Biochemist: The target is a DUF2442 domain-containing protein from Bifidobacterium.

Target sequence: MPDISLNCTRLDSNVIEIEFDDGLLHYRLNLSSNAAHTLLTLIDSVLKEPSANKLERIEDLRFDVWDDGGNRYGIRVSNHGASITGRVSAIELDTFADKLEQFEFGVQTGVGLSKPEE

Starting binder sequence: SEEERRQILREIIIALLLSYKVAKRKKSYGMPGAAATVEFLEEILEVLIEISGDPQARALFDELKAQ

The two are predicted to dock like this:
């Protein structure tokens, strides 16, 4: 299981792109605010409880997060025919959670929304 | 201009409210330093929200404190 880096970038007011990079492949996927919230909740539960389990479904994707020992966490993203699995440090996972929370907060407060009201 | 200063203050308050929300989550993990960060941000936010007079910022801050 490779070590990976996690990154995310807000694409617009309601979409965040997350990236997994294992040095050979870049995997990108787009999440809605609801999906990002569910992923944040999954990560938060694993950080609070080391024996925490996988989350079954976010939209059409399955995310699994687990404590892999040695201050490391496993992450797996899968759909019907493909999966990507990697390992991250606790610091990197916590940083990723902060970015998800920043995105979710921006959606909730309207920061970055551009639609004028009439 | 006064409008630009008010907008900048609102943006600062929103950024600090995010930092506050994050710090409270990390305090729930028992992360070292998070409790002190929560207390510091409560003091700053109280001052800035009072200066701004922004009722939406006040309501959001009060909601986050109650969590």
């Amino acid at each position: 299981m490779p070590d990976i880096s996690l990154n995310c970038t807000r694409l617009d007011s309601n979409v965040i792109e997350i990236e997994f990079d294992d040095g050979l492949l870049h995997y990108r996927l787009n999440l809605s605010s609801n999906a990002a919230h569910t992923l944040l909740t999954l990560i938060d539960s694993v950080l609070k409880e080391p024996s925490a389990n996988k989350l079954e479904r976010i939209e059409d994707l399955r995310f699994d997060v687990w404590d892999d020992g040695g201050n490391r966490y496993g992450i797996r993203v899968s759909n019907h025919g493909a999966s990507i699995t990697g390992r991250v440090s606790a610091i990197e996972l916590d940083t990723f959670a902060d970015k998800l929370e920043q995105f979710e907060f921006g959606v909730q407060t309207g920061v970055g929304l551009s639609k004028p009201e009439e | 201009s006064e409008e630009e200063r008010r907008q900048i203050l609102r943006e600062i308050i929103i950024a600090l409210l995010l930092s506050y929300k994050v710090a409270k989550r990390k305090k729930s993990y028992g992360m070292p330093g998070a409790a002190a960060t929560v207390e510091f941000l409560e003091e700053i936010l109280e001052v800035l929200i009072e200066i701004s007079g922004d009722p939406q910022a006040r309501a959001l801050f009060d909601e986050l404190k109650a969590q």

Structural biologist: All structures and binding outcomes here are computed, and none has been checked by experiment.

Biochemist: Does L18S, in the binder's first helix, strengthen or weaken the predicted complex?

Structural biologist: It weakens it. L18 rests against the target's E101, Q102 and F105, whereas the serine variant cannot be placed reliably. A small polar side chain probably leaves that surface uncovered. The starting design remains the template.

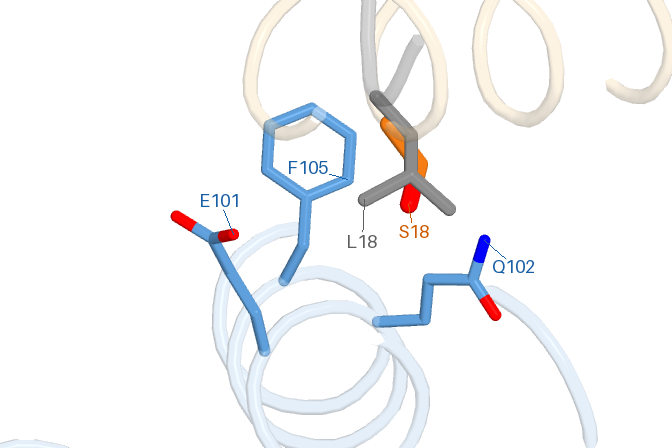
L18S beside target E101, Q102 and F105, with the old side chain gray, the new one orange and target residues blue. The close-ups each come from a single predicted structure, whose polar contacts are dashed; the text follows the consensus of the predictions, so the two can differ.

Biochemist: Does L17K/K21L push the expected affinity up or down?

Structural biologist: Down. In the template, both residues touch target F105, and K21 forms a salt bridge with E101. The variant has no dependable binding mode. Putting charge beside an aromatic ring or removing it beside a glutamate could each hurt, but this pair cannot separate them.

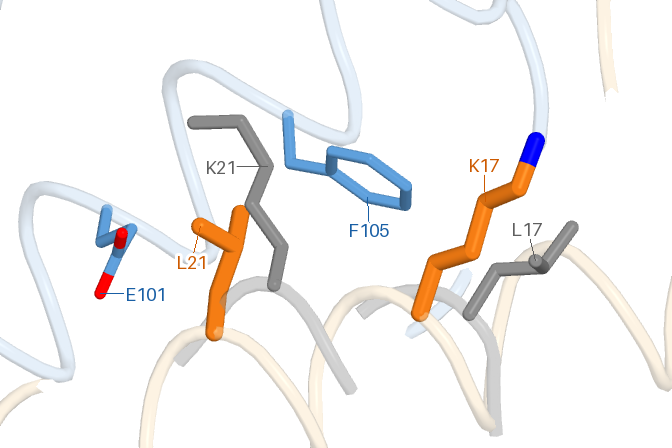
L17K/K21L with target E101 and F105.

Biochemist: How should L18Q rank against the template in predicted binding?

Structural biologist: Below it. The leucine's contacts with target E101, Q102 and F105 again give way to an uncertain placement. Glutamine is much longer than serine, so the position seems to need hydrophobic character as well as size.

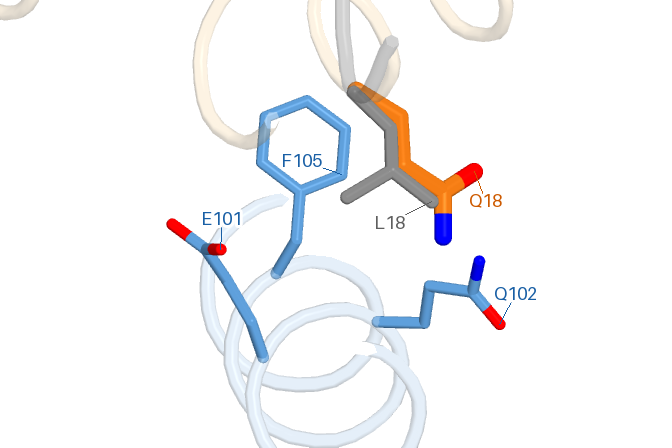
L18Q with target E101, Q102 and F105.

Biochemist: What happens to modelled binding with I14L?

Structural biologist: It likely goes up. I14 touches target V111, while leucine, branching farther from the backbone, also reaches T109. Binder K21 leaves F105 to lie against E101 and pair with E104, and binder R25 picks up L40. A better fit of shape may be reseating the helix. This becomes the template.

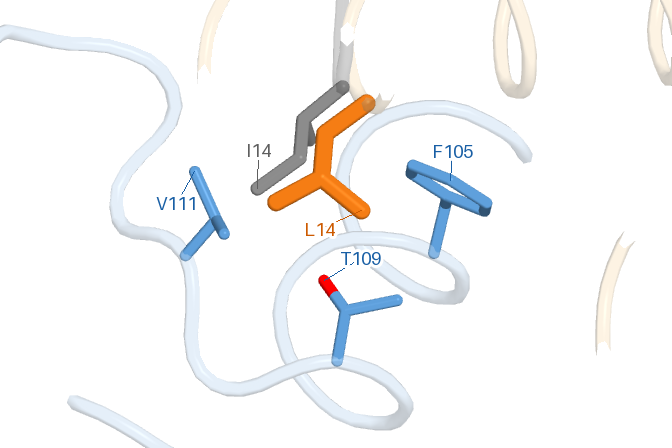
I14L with target F105, T109 and V111.

Biochemist: True or false: L17F strengthens predicted binding.

Structural biologist: False; binding gets weaker. Either side chain meets target F105, but with phenylalanine, binder L60 loses that ring, and binder K21 regains it while giving up its salt bridge to E104. The extra bulk may displace its neighbours.

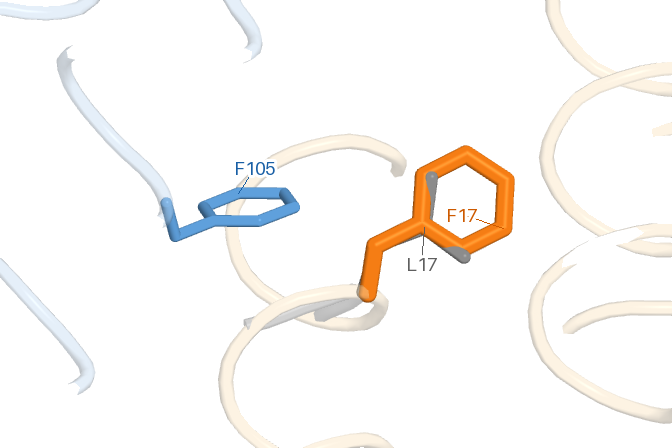
L17F with target F105.

Biochemist: Is it correct that E11A is predicted to outperform the template?

Structural biologist: Incorrect; it is on par. Neither glutamate nor alanine at this first-helix position keeps a steady contact with the target, so there seems little to lose. The template keeps E11.

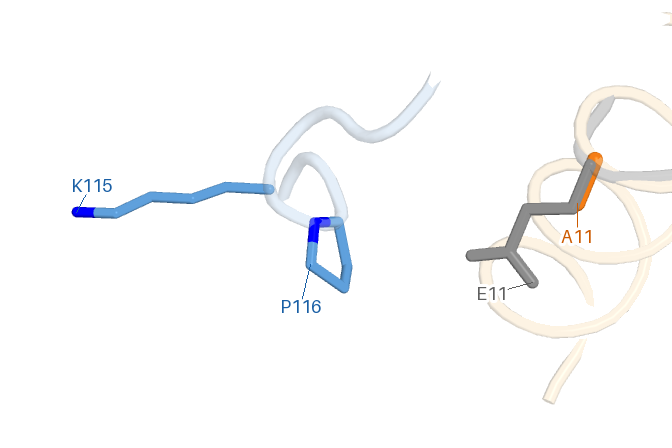
E11A with target K115 and P116.

Biochemist: Does E11D strengthen or weaken the modelled complex?

Structural biologist: Neither. Aspartate keeps the charge on a shorter side chain and, like glutamate, finds no lasting partner on the target.

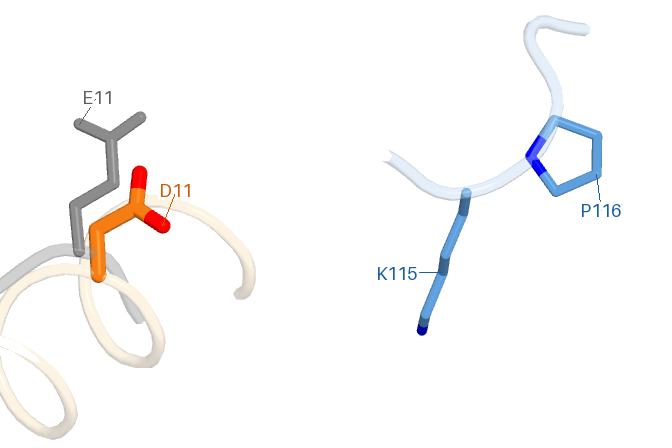
E11D with target K115 and P116.

Biochemist: I'd welcome your opinion on whether L60W/L64Y, in the binder's third helix, moves predicted affinity up or down.

Structural biologist: Up, by a lot. Previously L60 touches target F105, and L64 has no regular contact. Now W60 lies against Q108 and T109, while Y64 covers F105 and Q108 and hydrogen-bonds to Q108. The larger aromatic side chains appear to bring more of this helix into the interface. The credit is shared, and both join the template.

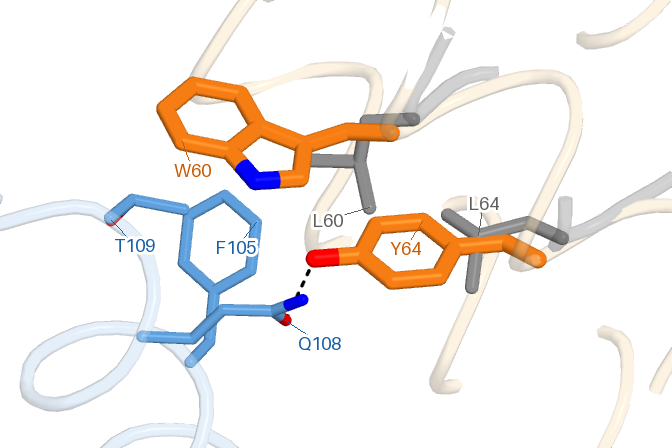
L60W/L64Y with target F105, Q108 and T109.

Biochemist: Where should K21H rank in computed binding?

Structural biologist: Far below the template. Lysine lies along target E101, and histidine hydrogen-bonds to it instead. However, binder L14 loses a contact it has with F105, and binder R25 loses A97 and swaps its D94 salt bridge for one with D44. A short, mostly neutral ring may suit this acidic surface poorly and unsettle the helix.

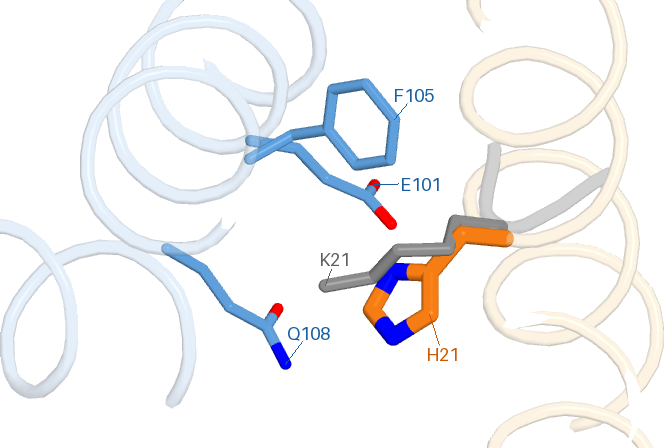
K21H with target E101, F105 and Q108.

Biochemist: What is expected to happen to binding with Y29F, farther along the first helix?

Structural biologist: It likely goes down. Both rings rest on target L47 and K48, but phenylalanine lacks the hydroxyl that hydrogen-bonds to D94. It does touch D44, and binder R25 gains a salt bridge there, yet these apparently fail to compensate.

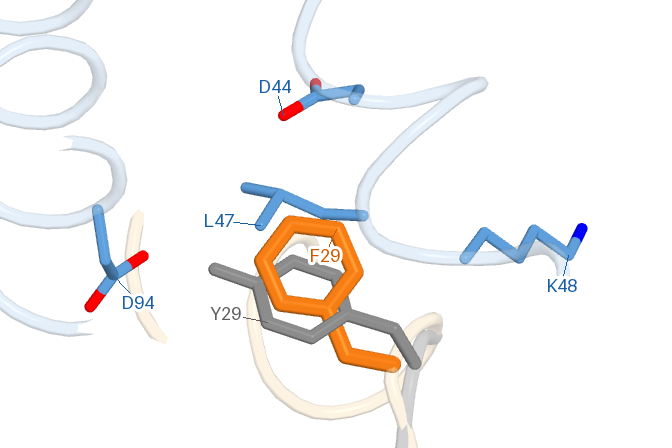
Y29F with target D44, L47, K48 and D94.

Biochemist: True or false: V22Q improves predicted binding.

Structural biologist: True. Valine touches only target E101. Glutamine keeps that contact, extends to D98 and hydrogen-bonds to its backbone. Binder S28 also meets K48, while binder R25 lets go of L40. A longer, neutral hydrogen-bonding side chain seems well suited to this polar patch, and Q22 enters the template.

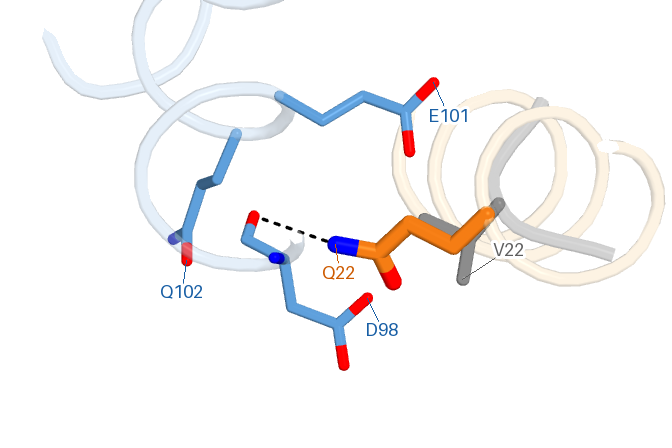
V22Q with target D98, E101 and Q102.

Biochemist: Is it correct that Q22D/Y64F beats the template in modelled binding?

Structural biologist: Incorrect; it underperforms by a wide margin. D22 gives up the backbone hydrogen bond and puts negative charge beside target D98 and E101. F64 still covers F105 and touches Q108, but cannot hydrogen-bond to it. Repulsion is a plausible cause, though neither mutation is isolated.

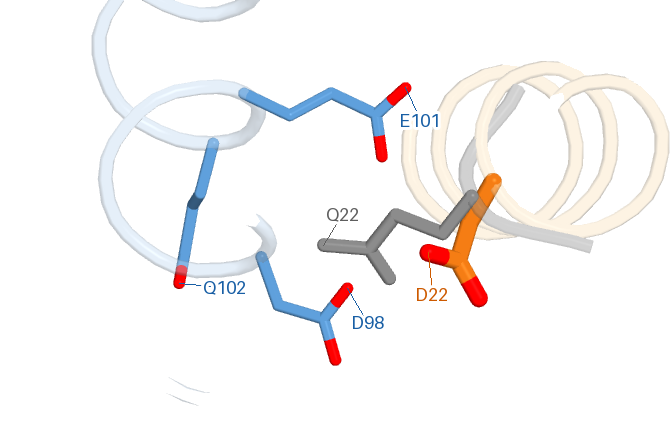
Q22D with target D98, E101 and Q102.

Biochemist: Does Y29D strengthen or weaken the predicted complex?

Structural biologist: It weakens it. The ring's contacts with target L47 and K48 go, along with the hydrogen bond to D94, and the aspartate sits near the like charges of D44 and D94. Binder S28 also loses K48. New salt bridges from binder K21 to E101 and E104 do not rescue it. Taken with Y29F, this suggests the site favors a ring bearing a hydrogen-bond donor.

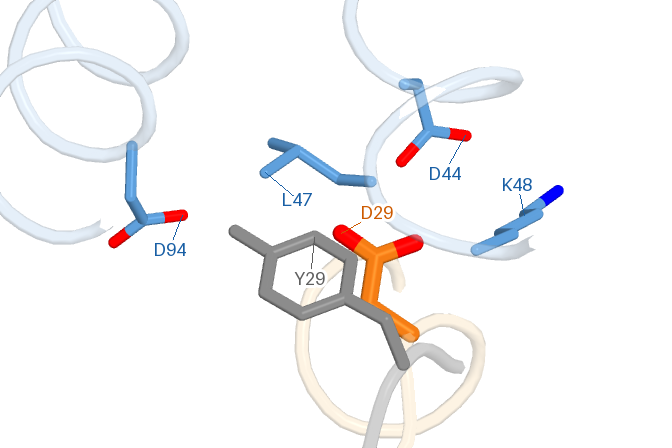
Y29D with target D44, L47, K48 and D94.

Biochemist: Does K26H, in the first helix, push expected affinity up or down?

Structural biologist: Neither direction, it seems. Salt bridges to target D94 and D98 become hydrogen bonds to the same residues. Binder Y29 moves its hydrogen bond from D94 to D44, and binder R25 settles against L40 and E101. A full positive charge may be dispensable here if the aspartates still have a partner. The template keeps K26.

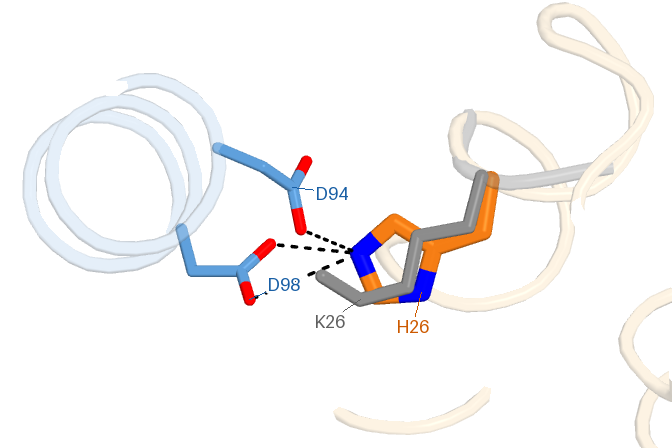
K26H with target D94 and D98.

Biochemist: How should R25Y rank in predicted binding?

Structural biologist: Far below the template. The arginine lies against target D44 and A97 and forms salt bridges with D94, D98 and E101. With tyrosine, no trustworthy arrangement of the complex emerges. A neutral ring presumably cannot replace a broad, positively charged group among so many carboxylates.

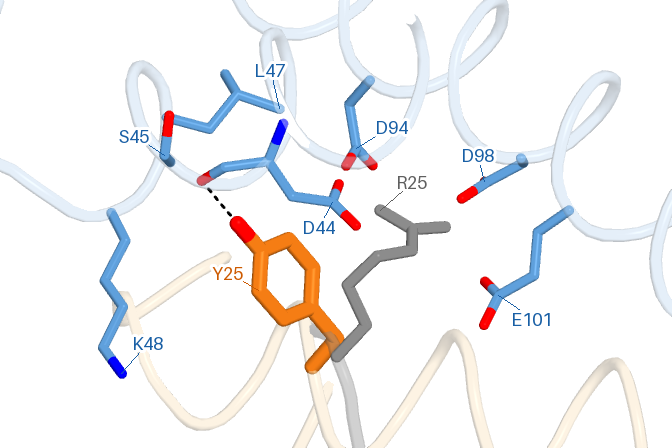
R25Y with target D44, L47, K48, D94, D98 and E101.

Biochemist: What happens to computed binding with R10H?

Structural biologist: It likely stays put. This first-helix arginine only grazes target T109, and histidine makes no persistent contact. The position looks peripheral, and the template is unchanged.

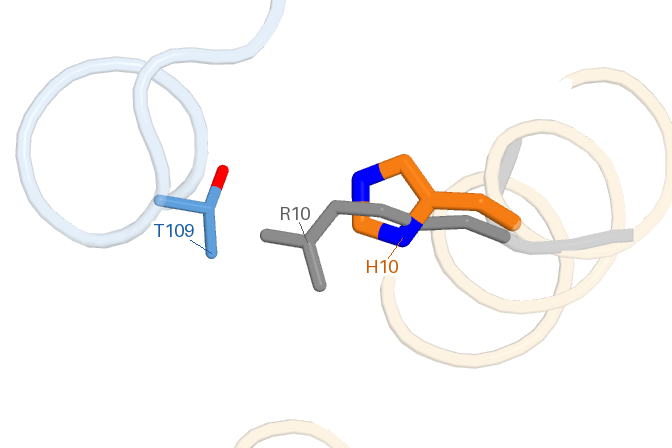
R10H with target T109.

Biochemist: True or false: E11Y/L17F strengthens modelled binding.

Structural biologist: False; binding gets weaker. Y11 just brushes target V111 and S114, where glutamate has no steady partner, and F17 meets F105 as leucine does. Binder L18 gains E101, but binder Y64 loses its hydrogen bond to Q108. L17F alone is unfavorable on an earlier template, making it the likelier cause, though Y11 is not isolated.

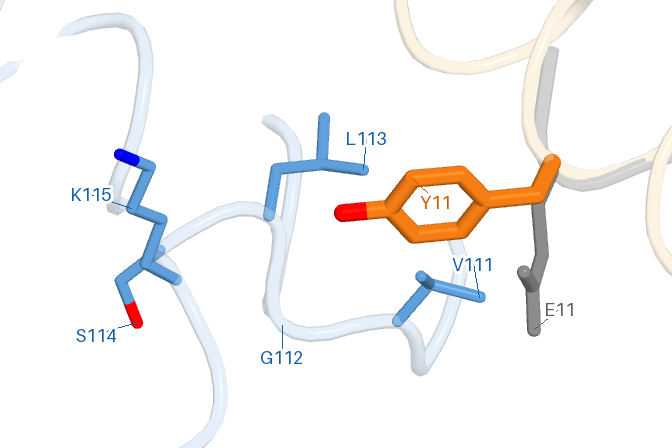
E11Y with target V111, S114 and nearby residues.

Biochemist: Is it correct that K21A is predicted to outperform the template?

Structural biologist: Incorrect; it underperforms. Lysine lies along target E101, which alanine hardly reaches. With histidine also unfavorable, the likely preference is for a long, flexible, positive side chain, even without a steady salt bridge.

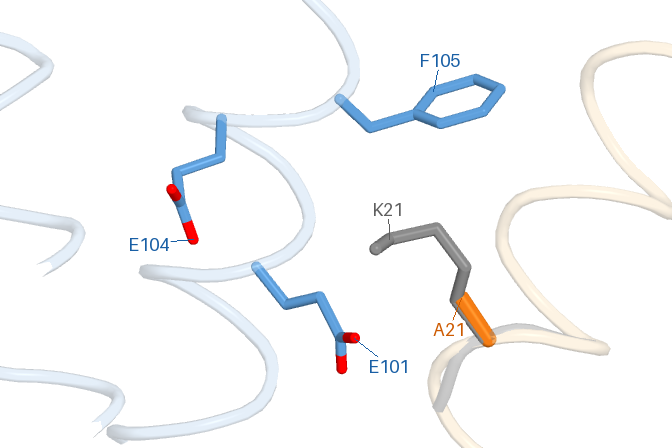
K21A with target E101, E104 and F105.

Biochemist: Which design comes out best overall?

Structural biologist: The one carrying I14L/V22Q/L60W/L64Y. It is predicted to bind far better than the starting design, with a confidently modelled interface.

Final sequence: SEEERRQILREIILALLLSYKQAKRKKSYGMPGAAATVEFLEEILEVLIEISGDPQARAWFDEYKAQ

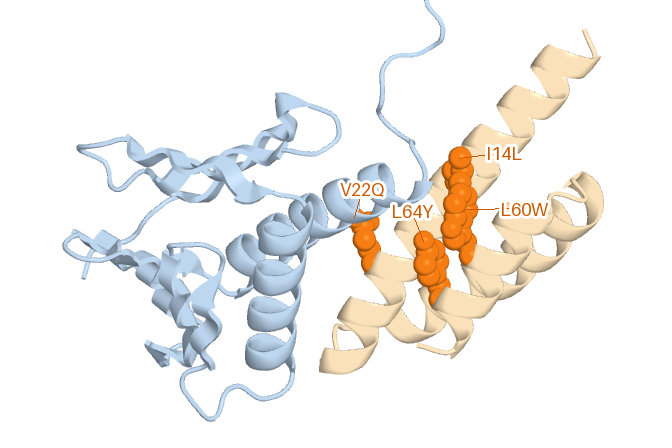
The final complex, with the target pale blue, the binder pale orange and side chains that differ from the start shown as orange spheres.

Biochemist: So what does this target want from a binder?

Structural biologist: The predictions favor hydrophobic cover around the target's F105, T109 and V111. That means leucines at binder positions 14, 17 and 18, joined by W60 and Y64 from the third helix, with the tyrosine hydrogen-bonding to target Q108.

Facing the target's acidic D94, D98 and E101, they favor positive charge and hydrogen-bond donors: binder R25 above all, lysine at 21, glutamine at 22, and lysine or histidine at 26. Binder Y29 contributes a ring for target L47 and K48 and a hydroxyl for a nearby aspartate. Positions 10 and 11 tolerate the single substitutions tried.

The predictions argue against polar residues at binder position 18, phenylalanine at 17, shorter side chains at 21, and losing the charge of R25 or the hydroxyl of Y29. They also disfavor aspartate facing the acidic patch, at 29 and probably at 22.